The target is a chorismate lyase from Streptomyces, possibly a single domain of the full protein. Its site combines a hydrophobic helix face with nearby strands and with loops from both ends of the chain.

Target sequence: MLVCADGSTTVLLDALIGEPVSVQVDHQRRVPAARIRHIGCHILGASPDALVIDRQSSILTSGKDVISVNRVVIAGRDSQKLIPPLEQPLGPYLKTAGFTLTREPIAVSRDIWPLDSAAPECVSKKYIINCGSAGRVYVHEMFNPGFVPLRRDGSSV

Starting binder, a 79-residue minibinder: MSFLRDKLSSDELADVLKFVKEQDPDAGVDFFKFLLFLQASNPPDGRINPEKLEKILKKRNPKAFRLFEEYIRRVRRRQ

Every structure here was computed, and every verdict on binding is a prediction from a modelled interface, not a measurement. In the starting model, the binder's first two helices lay against target Leu12, Leu16, Phe143 and Val148, while its third reached the C-terminal loop near target Arg151. Each trial changed the parent sequence, meaning the best binder up to that point.

## Trial 1: Asp11→Glu

Binder Asp11, in helix 1, only grazed target Val11. After Asp11→Glu, the modelled interface was plausibly as stable as before, and the parent stayed. The longer side chain formed a salt bridge with target Lys95 but also approached the like-charged target Asp6, so attraction and repulsion may have cancelled.

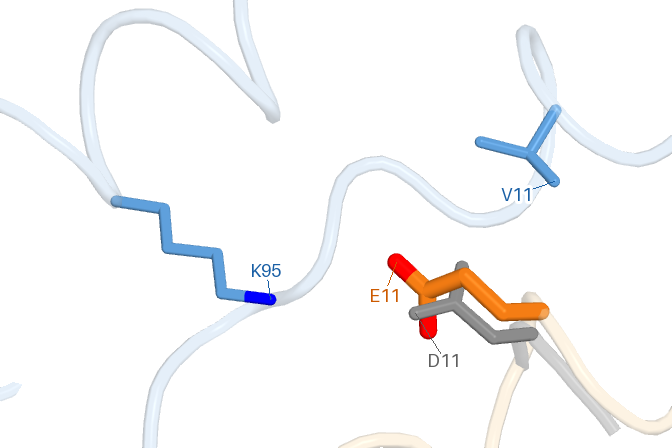
Asp11→Glu near target Val11 and Lys95, with the old side chain gray, the new one orange and target residues blue. Throughout, dashed lines are the polar contacts of just the one model drawn; the text goes by what most predictions agree on, which may be fewer bonds.

## Trial 2: Ser10→Val and Lys18→Arg

In helix 1, binder Ser10 rested on target Asp6 and hydrogen-bonded to the backbone of target Gly7, while binder Lys18 brushed target Ala15. Together the changes were predicted to favor binding, and both were carried forward. Val10 packed against target Cys4, Ser8 and Val11, and Arg18 settled onto target Ala15. Added nonpolar contact may have outweighed the lost hydrogen bond, though neither change was tested alone.

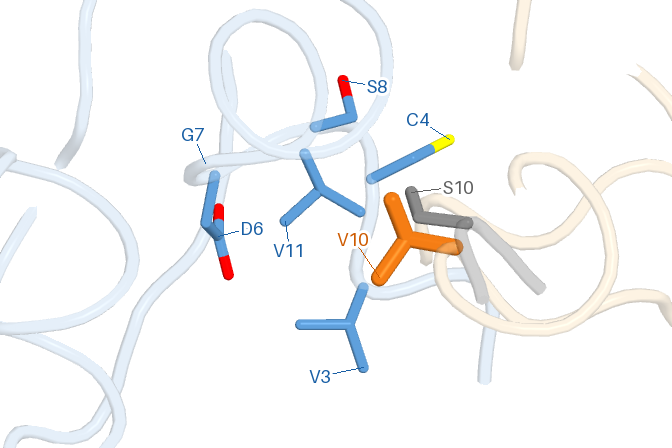
Ser10→Val among target Cys4, Asp6, Gly7, Ser8 and Val11.

## Trial 3: Asn42→Thr

Binder Asn42, in the loop after helix 2, lightly touched target Leu2 and Pro105. For predicted binding, Asn42→Thr was beneficial, and it joined the parent sequence. Thr42 had no consistent target contact, but binder Leu8 now met target Met1, and binder Lys33 hydrogen-bonded to the backbone of target Val157. The benefit was probably indirect, perhaps through the loop's shape.

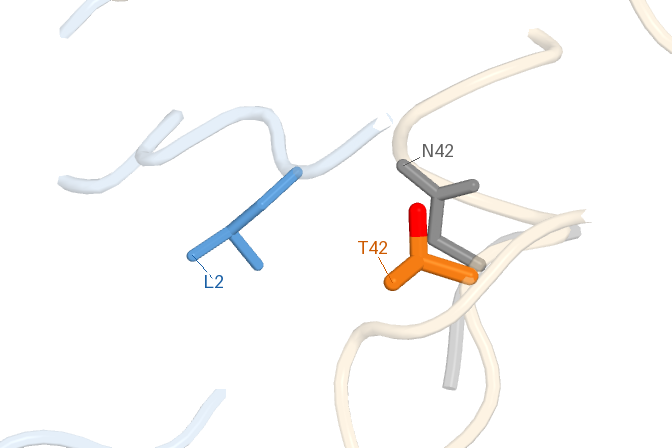
Asn42→Thr beside target Leu2.

## Trial 4: Leu53→Asn and Arg60→Met

In helix 3, binder Leu53 lay against target Met1. Binder Arg60 made a backbone hydrogen bond with target Arg151, whose positive charge sat near its own. The model indicated essentially unaltered binding, and neither change was kept. Met60 retained the hydrogen bond without the repulsion, while Asn53 lost touch with the target, so a gain may have offset a loss.

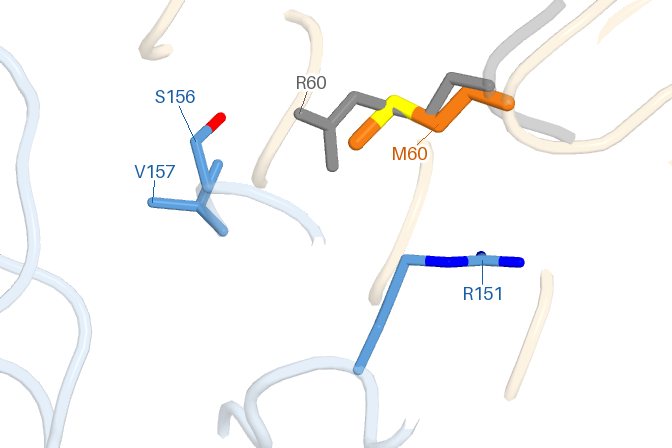
Arg60→Met near target Arg151, Ser156 and Val157.

## Trial 5: Phe32→Tyr and Leu36→Glu

Binder Phe32, in helix 2, nestled among target Leu12, Leu13, Leu16, Phe143 and Val148, and binder Leu36 also leaned on target Phe143. The variant was predicted to underperform the parent sequence by a wide margin and was dropped. It could not be placed reliably on the target. Burying a hydroxyl and a carboxylate in this oily patch would probably cost hydration with little in return, although their separate effects are unknown.

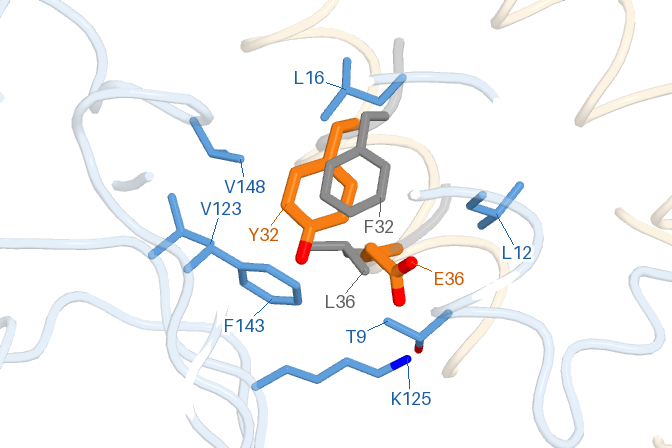
Phe32→Tyr and Leu36→Glu, overlaid on the parent's pose, near target Leu12, Leu16, Phe143 and Val148.

## Trial 6: Ala14→Leu and Leu53→Phe

Binder Ala14, in helix 1, skimmed target Val11, Leu12 and Ala15, while binder Leu53 in helix 3 contacted target Met1. With both enlarged, the modelled interface was plausibly less stable, and the parent stayed. Leu14 packed on target Val11 and Leu12, whereas Phe53 lost its target contact. That contact had also vanished without net harm in trial 4, so the contacts left this decline unexplained.

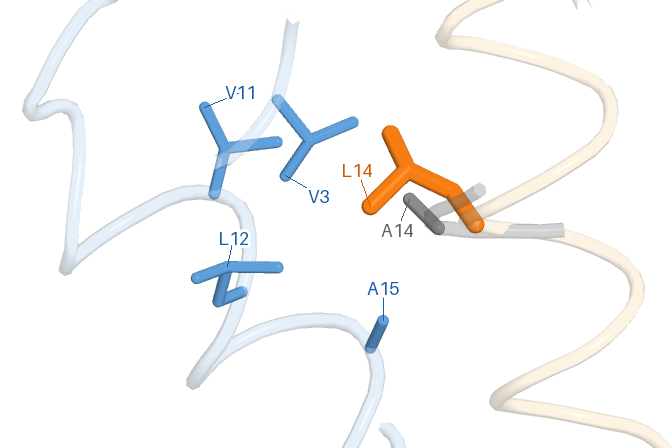
Ala14→Leu beside target Val11, Leu12 and Ala15.

## Trial 7: Leu35→Asn and Gly46→Tyr

Binder Leu35, in helix 2, sat against target Leu12, and binder Gly46, in the following loop, just reached target Leu2. The changes were predicted to disfavor binding and were discarded. Asn35 only grazed target Leu12, and Tyr46 made faint contact with target Ser8 and Arg103. Losing a nonpolar partner for target Leu12 was a likely cost, though replacing the flexible glycine could also have mattered.

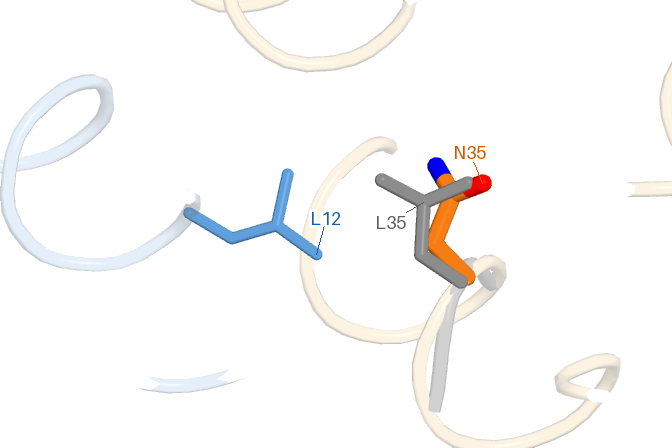
Leu35→Asn facing target Leu12.

## Trial 8: Ser9→Asn

Binder Ser9, just before helix 1, had no regular contact with the target. In terms of predicted binding, Ser9→Asn was neutral, and the parent was retained. Asn9 brushed target Cys4, apparently too lightly to matter.

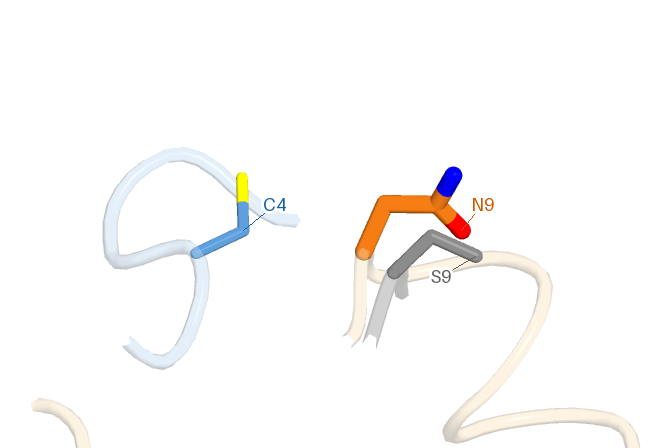
Ser9→Asn near target Cys4.

## Trial 9: Ser9→Asn and Ile56→Arg

Neither binder Ser9 nor binder Ile56, in helix 3, was consistently touching the target. The model indicated improved binding, and both changes entered the parent sequence. Asn9 now packed on target Cys4, and Arg56 just reached target Ser156 and Val157. Binder Gly46 gained a backbone hydrogen bond with target Val3, and binder Pro50 met target Met1. Since Ser9→Asn alone had been neutral, the gain presumably came from Arg56 or from the combination, perhaps by better seating the target's N-terminal segment.

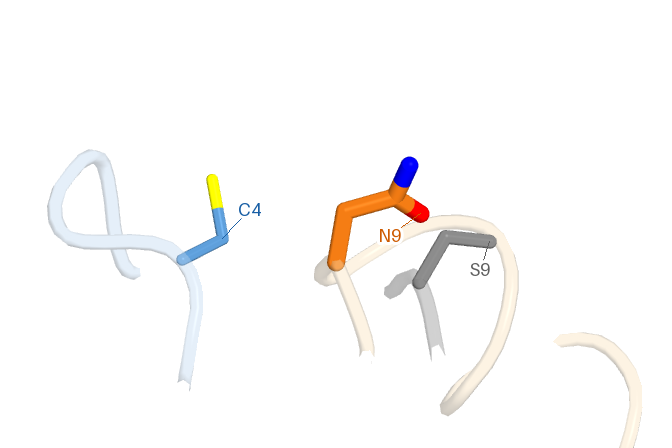
Ser9→Asn alongside target Cys4.

## Trial 10: Glu12→Gln and Gly28→Ala

Binder Glu12, in helix 1, made no lasting target contact, and binder Gly28, in helix 2, skimmed target Leu16. This pair was predicted to fall short of the parent sequence and was not kept. Both positions touched the target much as before, but binder Leu8 and Gly46 lost backbone hydrogen bonds to target Leu2 and Val3. The altered side chains' own contacts offered no explanation.

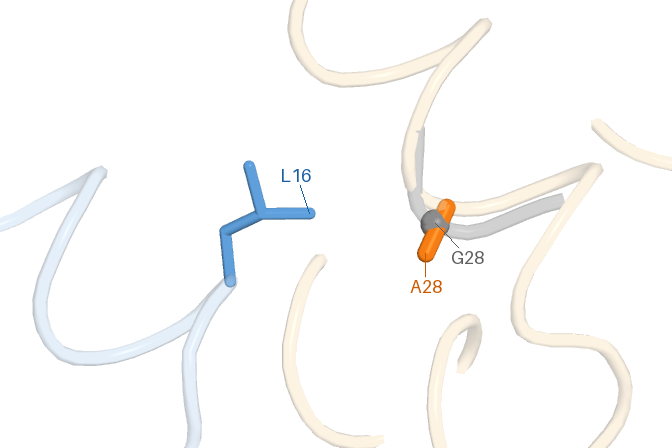
Gly28→Ala next to target Leu16.

## Trial 11: Phe37→Lys and Arg60→Asn

Binder Phe37, in helix 2, rested on target Val108 and Val157. Binder Arg60 lay along target Arg151, despite their like charges, and hydrogen-bonded to the backbone of target Val157. The computed interface was plausibly less stable afterward, so the parent stayed. Lys37 still reached both valines, but a charged side chain probably suited them less than an aromatic ring. The short Asn60 hardly touched target Arg151 and lost the hydrogen bond, another possible cost.

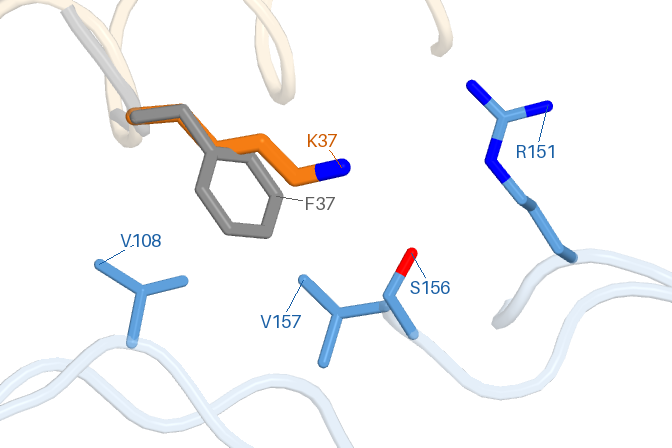
Phe37→Lys near target Val108 and Val157.

## Trial 12: Leu8→Met and Ile48→Thr

Both binder loop residues made backbone-to-backbone hydrogen bonds, Leu8 with target Leu2 and Cys4, and Ile48 with target Met1. The changes had a neutral predicted influence on binding and were left out. Met8 only brushed target Cys4, and Thr48 only brushed target Met1 and Val3. These particular hydrogen bonds therefore seemed dispensable.

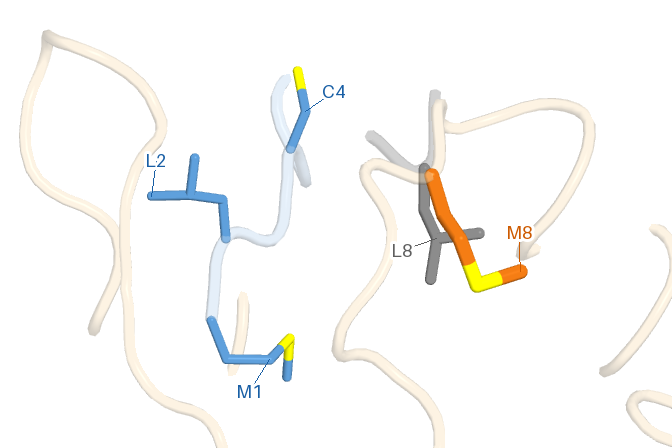
Leu8→Met near target Met1, Leu2 and Cys4.

## Trial 13: Ala40→Ser and Arg60→Asn

Binder Ala40, late in helix 2, lightly touched target Pro105 and Val108, while binder Arg60 contacted target Arg151 and Val157. For predicted binding the pair was detrimental, and it was dropped. Ser40 packed on target Val108, and Asn60 again gave up most of the arginine's contacts. Two declines sharing Asn60, against a tolerated Met60 in an earlier parent, suggested that length mattered more than charge here, though position 60 was never changed alone.

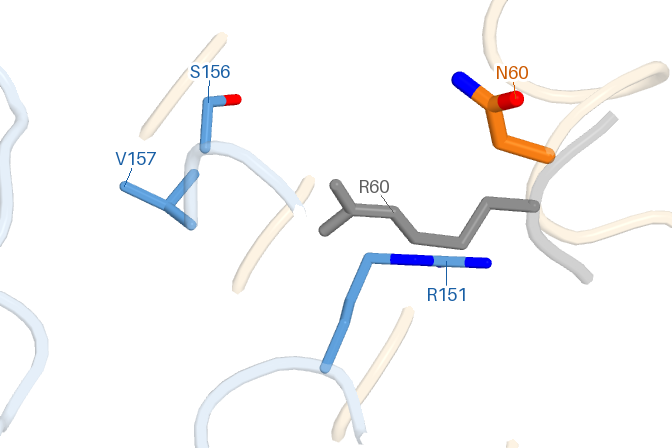
Arg60→Asn near target Arg151, Ser156 and Val157.

## Trial 14: Leu13→Lys

Binder Leu13, in helix 1, had no persistent target contact. The model indicated impaired binding for Leu13→Lys, and the parent stayed. Lys13 grazed target Asp6 and Leu12 without forming a salt bridge. Binder Arg60 gained one with target Asp153, while several contacts with target Leu2 and Val3 disappeared. The leucine may have supported the binder's own packing, or the new charge may have sat poorly near the hydrophobic patch.

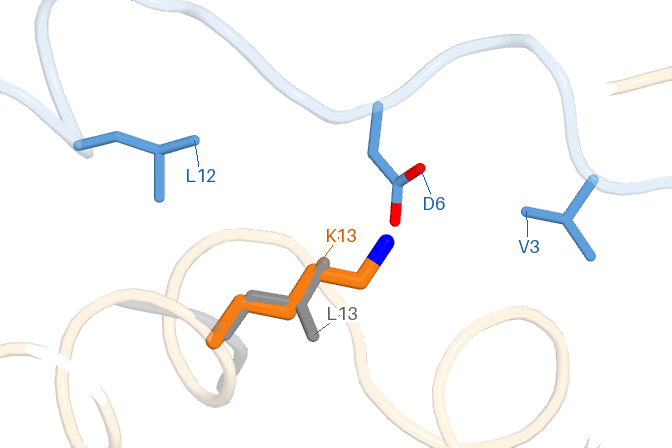
Leu13→Lys near target Val3, Asp6 and Leu12.

## Trial 15: Val10→Trp and Arg18→Ile

In helix 1, binder Val10 fitted against target Val11 and Leu12, and binder Arg18 against target Ala15. The variant was predicted to underperform the parent sequence and was set aside. Ile18 kept its contact, but Trp10 lay on target Asp6, Gly7 and Leu12, and the binder shifted on the target. The indole was possibly too bulky for a spot that accommodated valine, although its effect was not isolated.

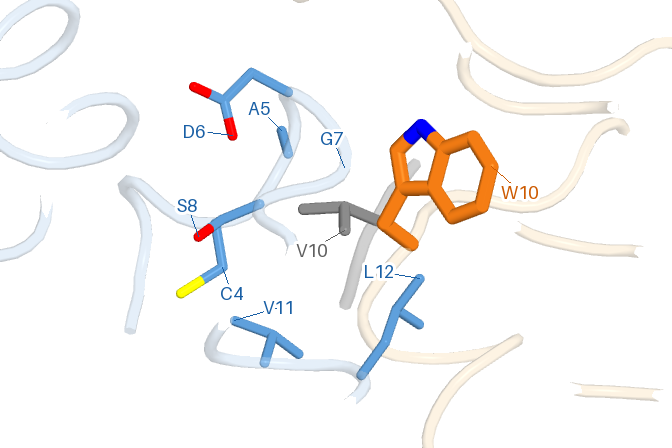
Val10→Trp among target Asp6, Gly7, Val11 and Leu12.

## Trial 16: Lys21→Phe and Val29→Arg

Binder Lys21, in helix 1, lay across target Leu16 and hydrogen-bonded to the backbone of target Ile17. Binder Val29, in helix 2, tucked against target Val148 and Pro149. After the changes, the modelled interface was plausibly far less stable, and the parent stayed. No dependable binding arrangement emerged. A phenylalanine side chain cannot donate the lysine's hydrogen bond, and arginine would bring bulk and charge to a small nonpolar contact; either could have been responsible.

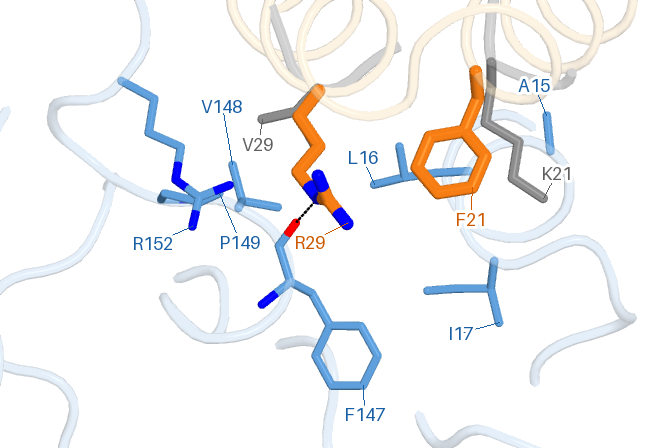
Lys21→Phe and Val29→Arg near target Leu16, Ile17, Val148 and Pro149.

## Trial 17: Phe3→Tyr and Leu35→Ile

Binder Phe3, in the N-terminal loop, brushed target Met1, and binder Leu35 pressed against target Leu12. The predicted influence on binding was neutral, and neither change was adopted. Tyr3 made no regular contact, while Ile35 preserved the packing on target Leu12, probably because it matches leucine in size and hydrophobicity. Binder Lys7 and Leu8 lost their contacts with target Leu2, so similar losses in earlier trials need not have caused those declines.

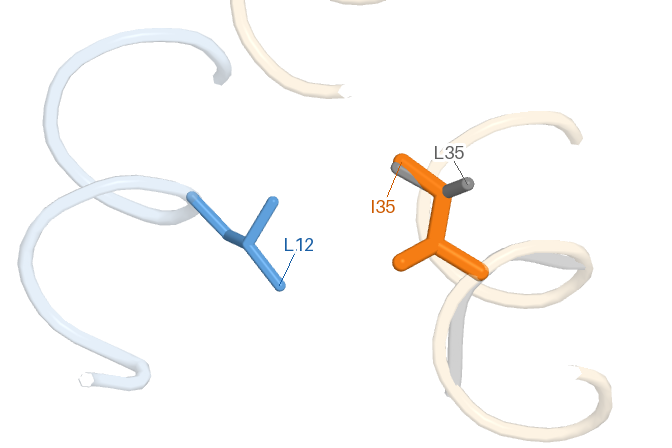
Leu35→Ile facing target Leu12.

## Trial 18: Leu35→Gln

Binder Leu35 packed against target Leu12 from helix 2. For predicted binding, Leu35→Gln was strongly detrimental, and it was rejected. The model found no convincing placement for the binder. Made alone, this change gave the clearest evidence that position 35 needed a nonpolar side chain, consistent with the tolerated isoleucine and the poorer asparagine variant.

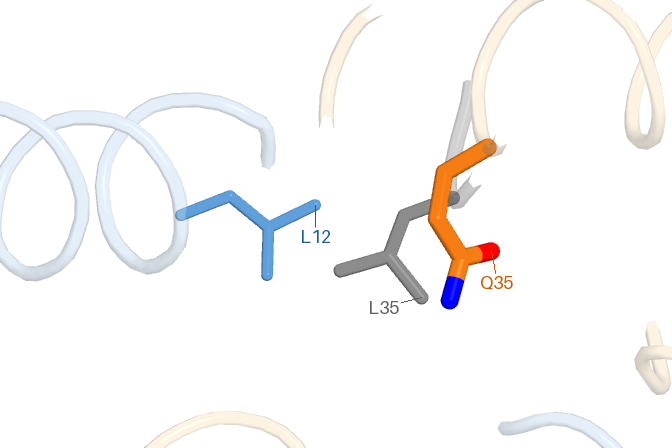
Leu35→Gln, overlaid on the parent's pose, beside target Leu12.

## The final design and what the predictions favor

The best design came from trial 9 and carried Ser9→Asn, Ser10→Val, Lys18→Arg, Asn42→Thr and Ile56→Arg. It was predicted to bind far better than the starting binder, with a confidently modelled interface.

Final sequence: MSFLRDKLNVDELADVLRFVKEQDPDAGVDFFKFLLFLQASTPPDGRINPEKLEKRLKKRNPKAFRLFEEYIRRVRRRQ

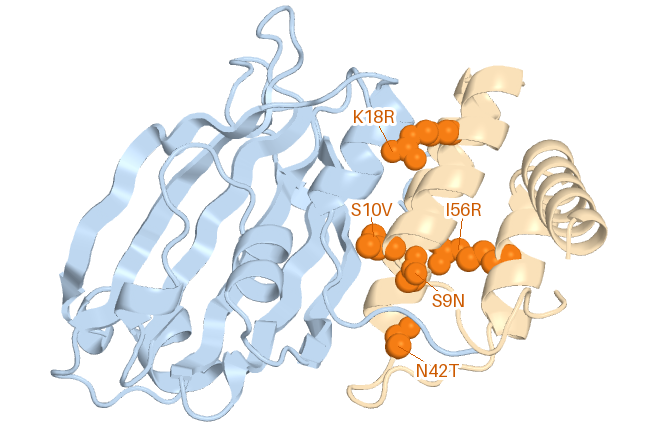
The whole final complex, with the target pale blue, the binder pale orange and side chains that differ from the start as orange spheres.

The predictions favor a nonpolar face on helix 2, with binder Val29, Phe32, Leu35 and Leu36 covering target Leu12, Leu13, Leu16, Phe143, Val148 and Pro149. Position 35 appears to need an aliphatic side chain such as leucine or isoleucine; evidence for the other three came from paired changes. Beside them, binder Phe37 suits target Val108 and Val157.

On helix 1, the models favor a compact hydrophobe at position 10, leucine over lysine at 13, and retention of Leu17 and Lys21 against target Leu16. On helix 3, they lean toward a long side chain at position 60 to reach target Arg151. Thr42 and the Asn9 and Arg56 pair are worth keeping, though their predicted benefits seem partly indirect. The binder's loops hold the target's N-terminal segment through backbone hydrogen bonds, some of which appear expendable.

Above all, the predictions argue against polar or charged side chains in the hydrophobic center, since every variant with a large predicted loss placed one there.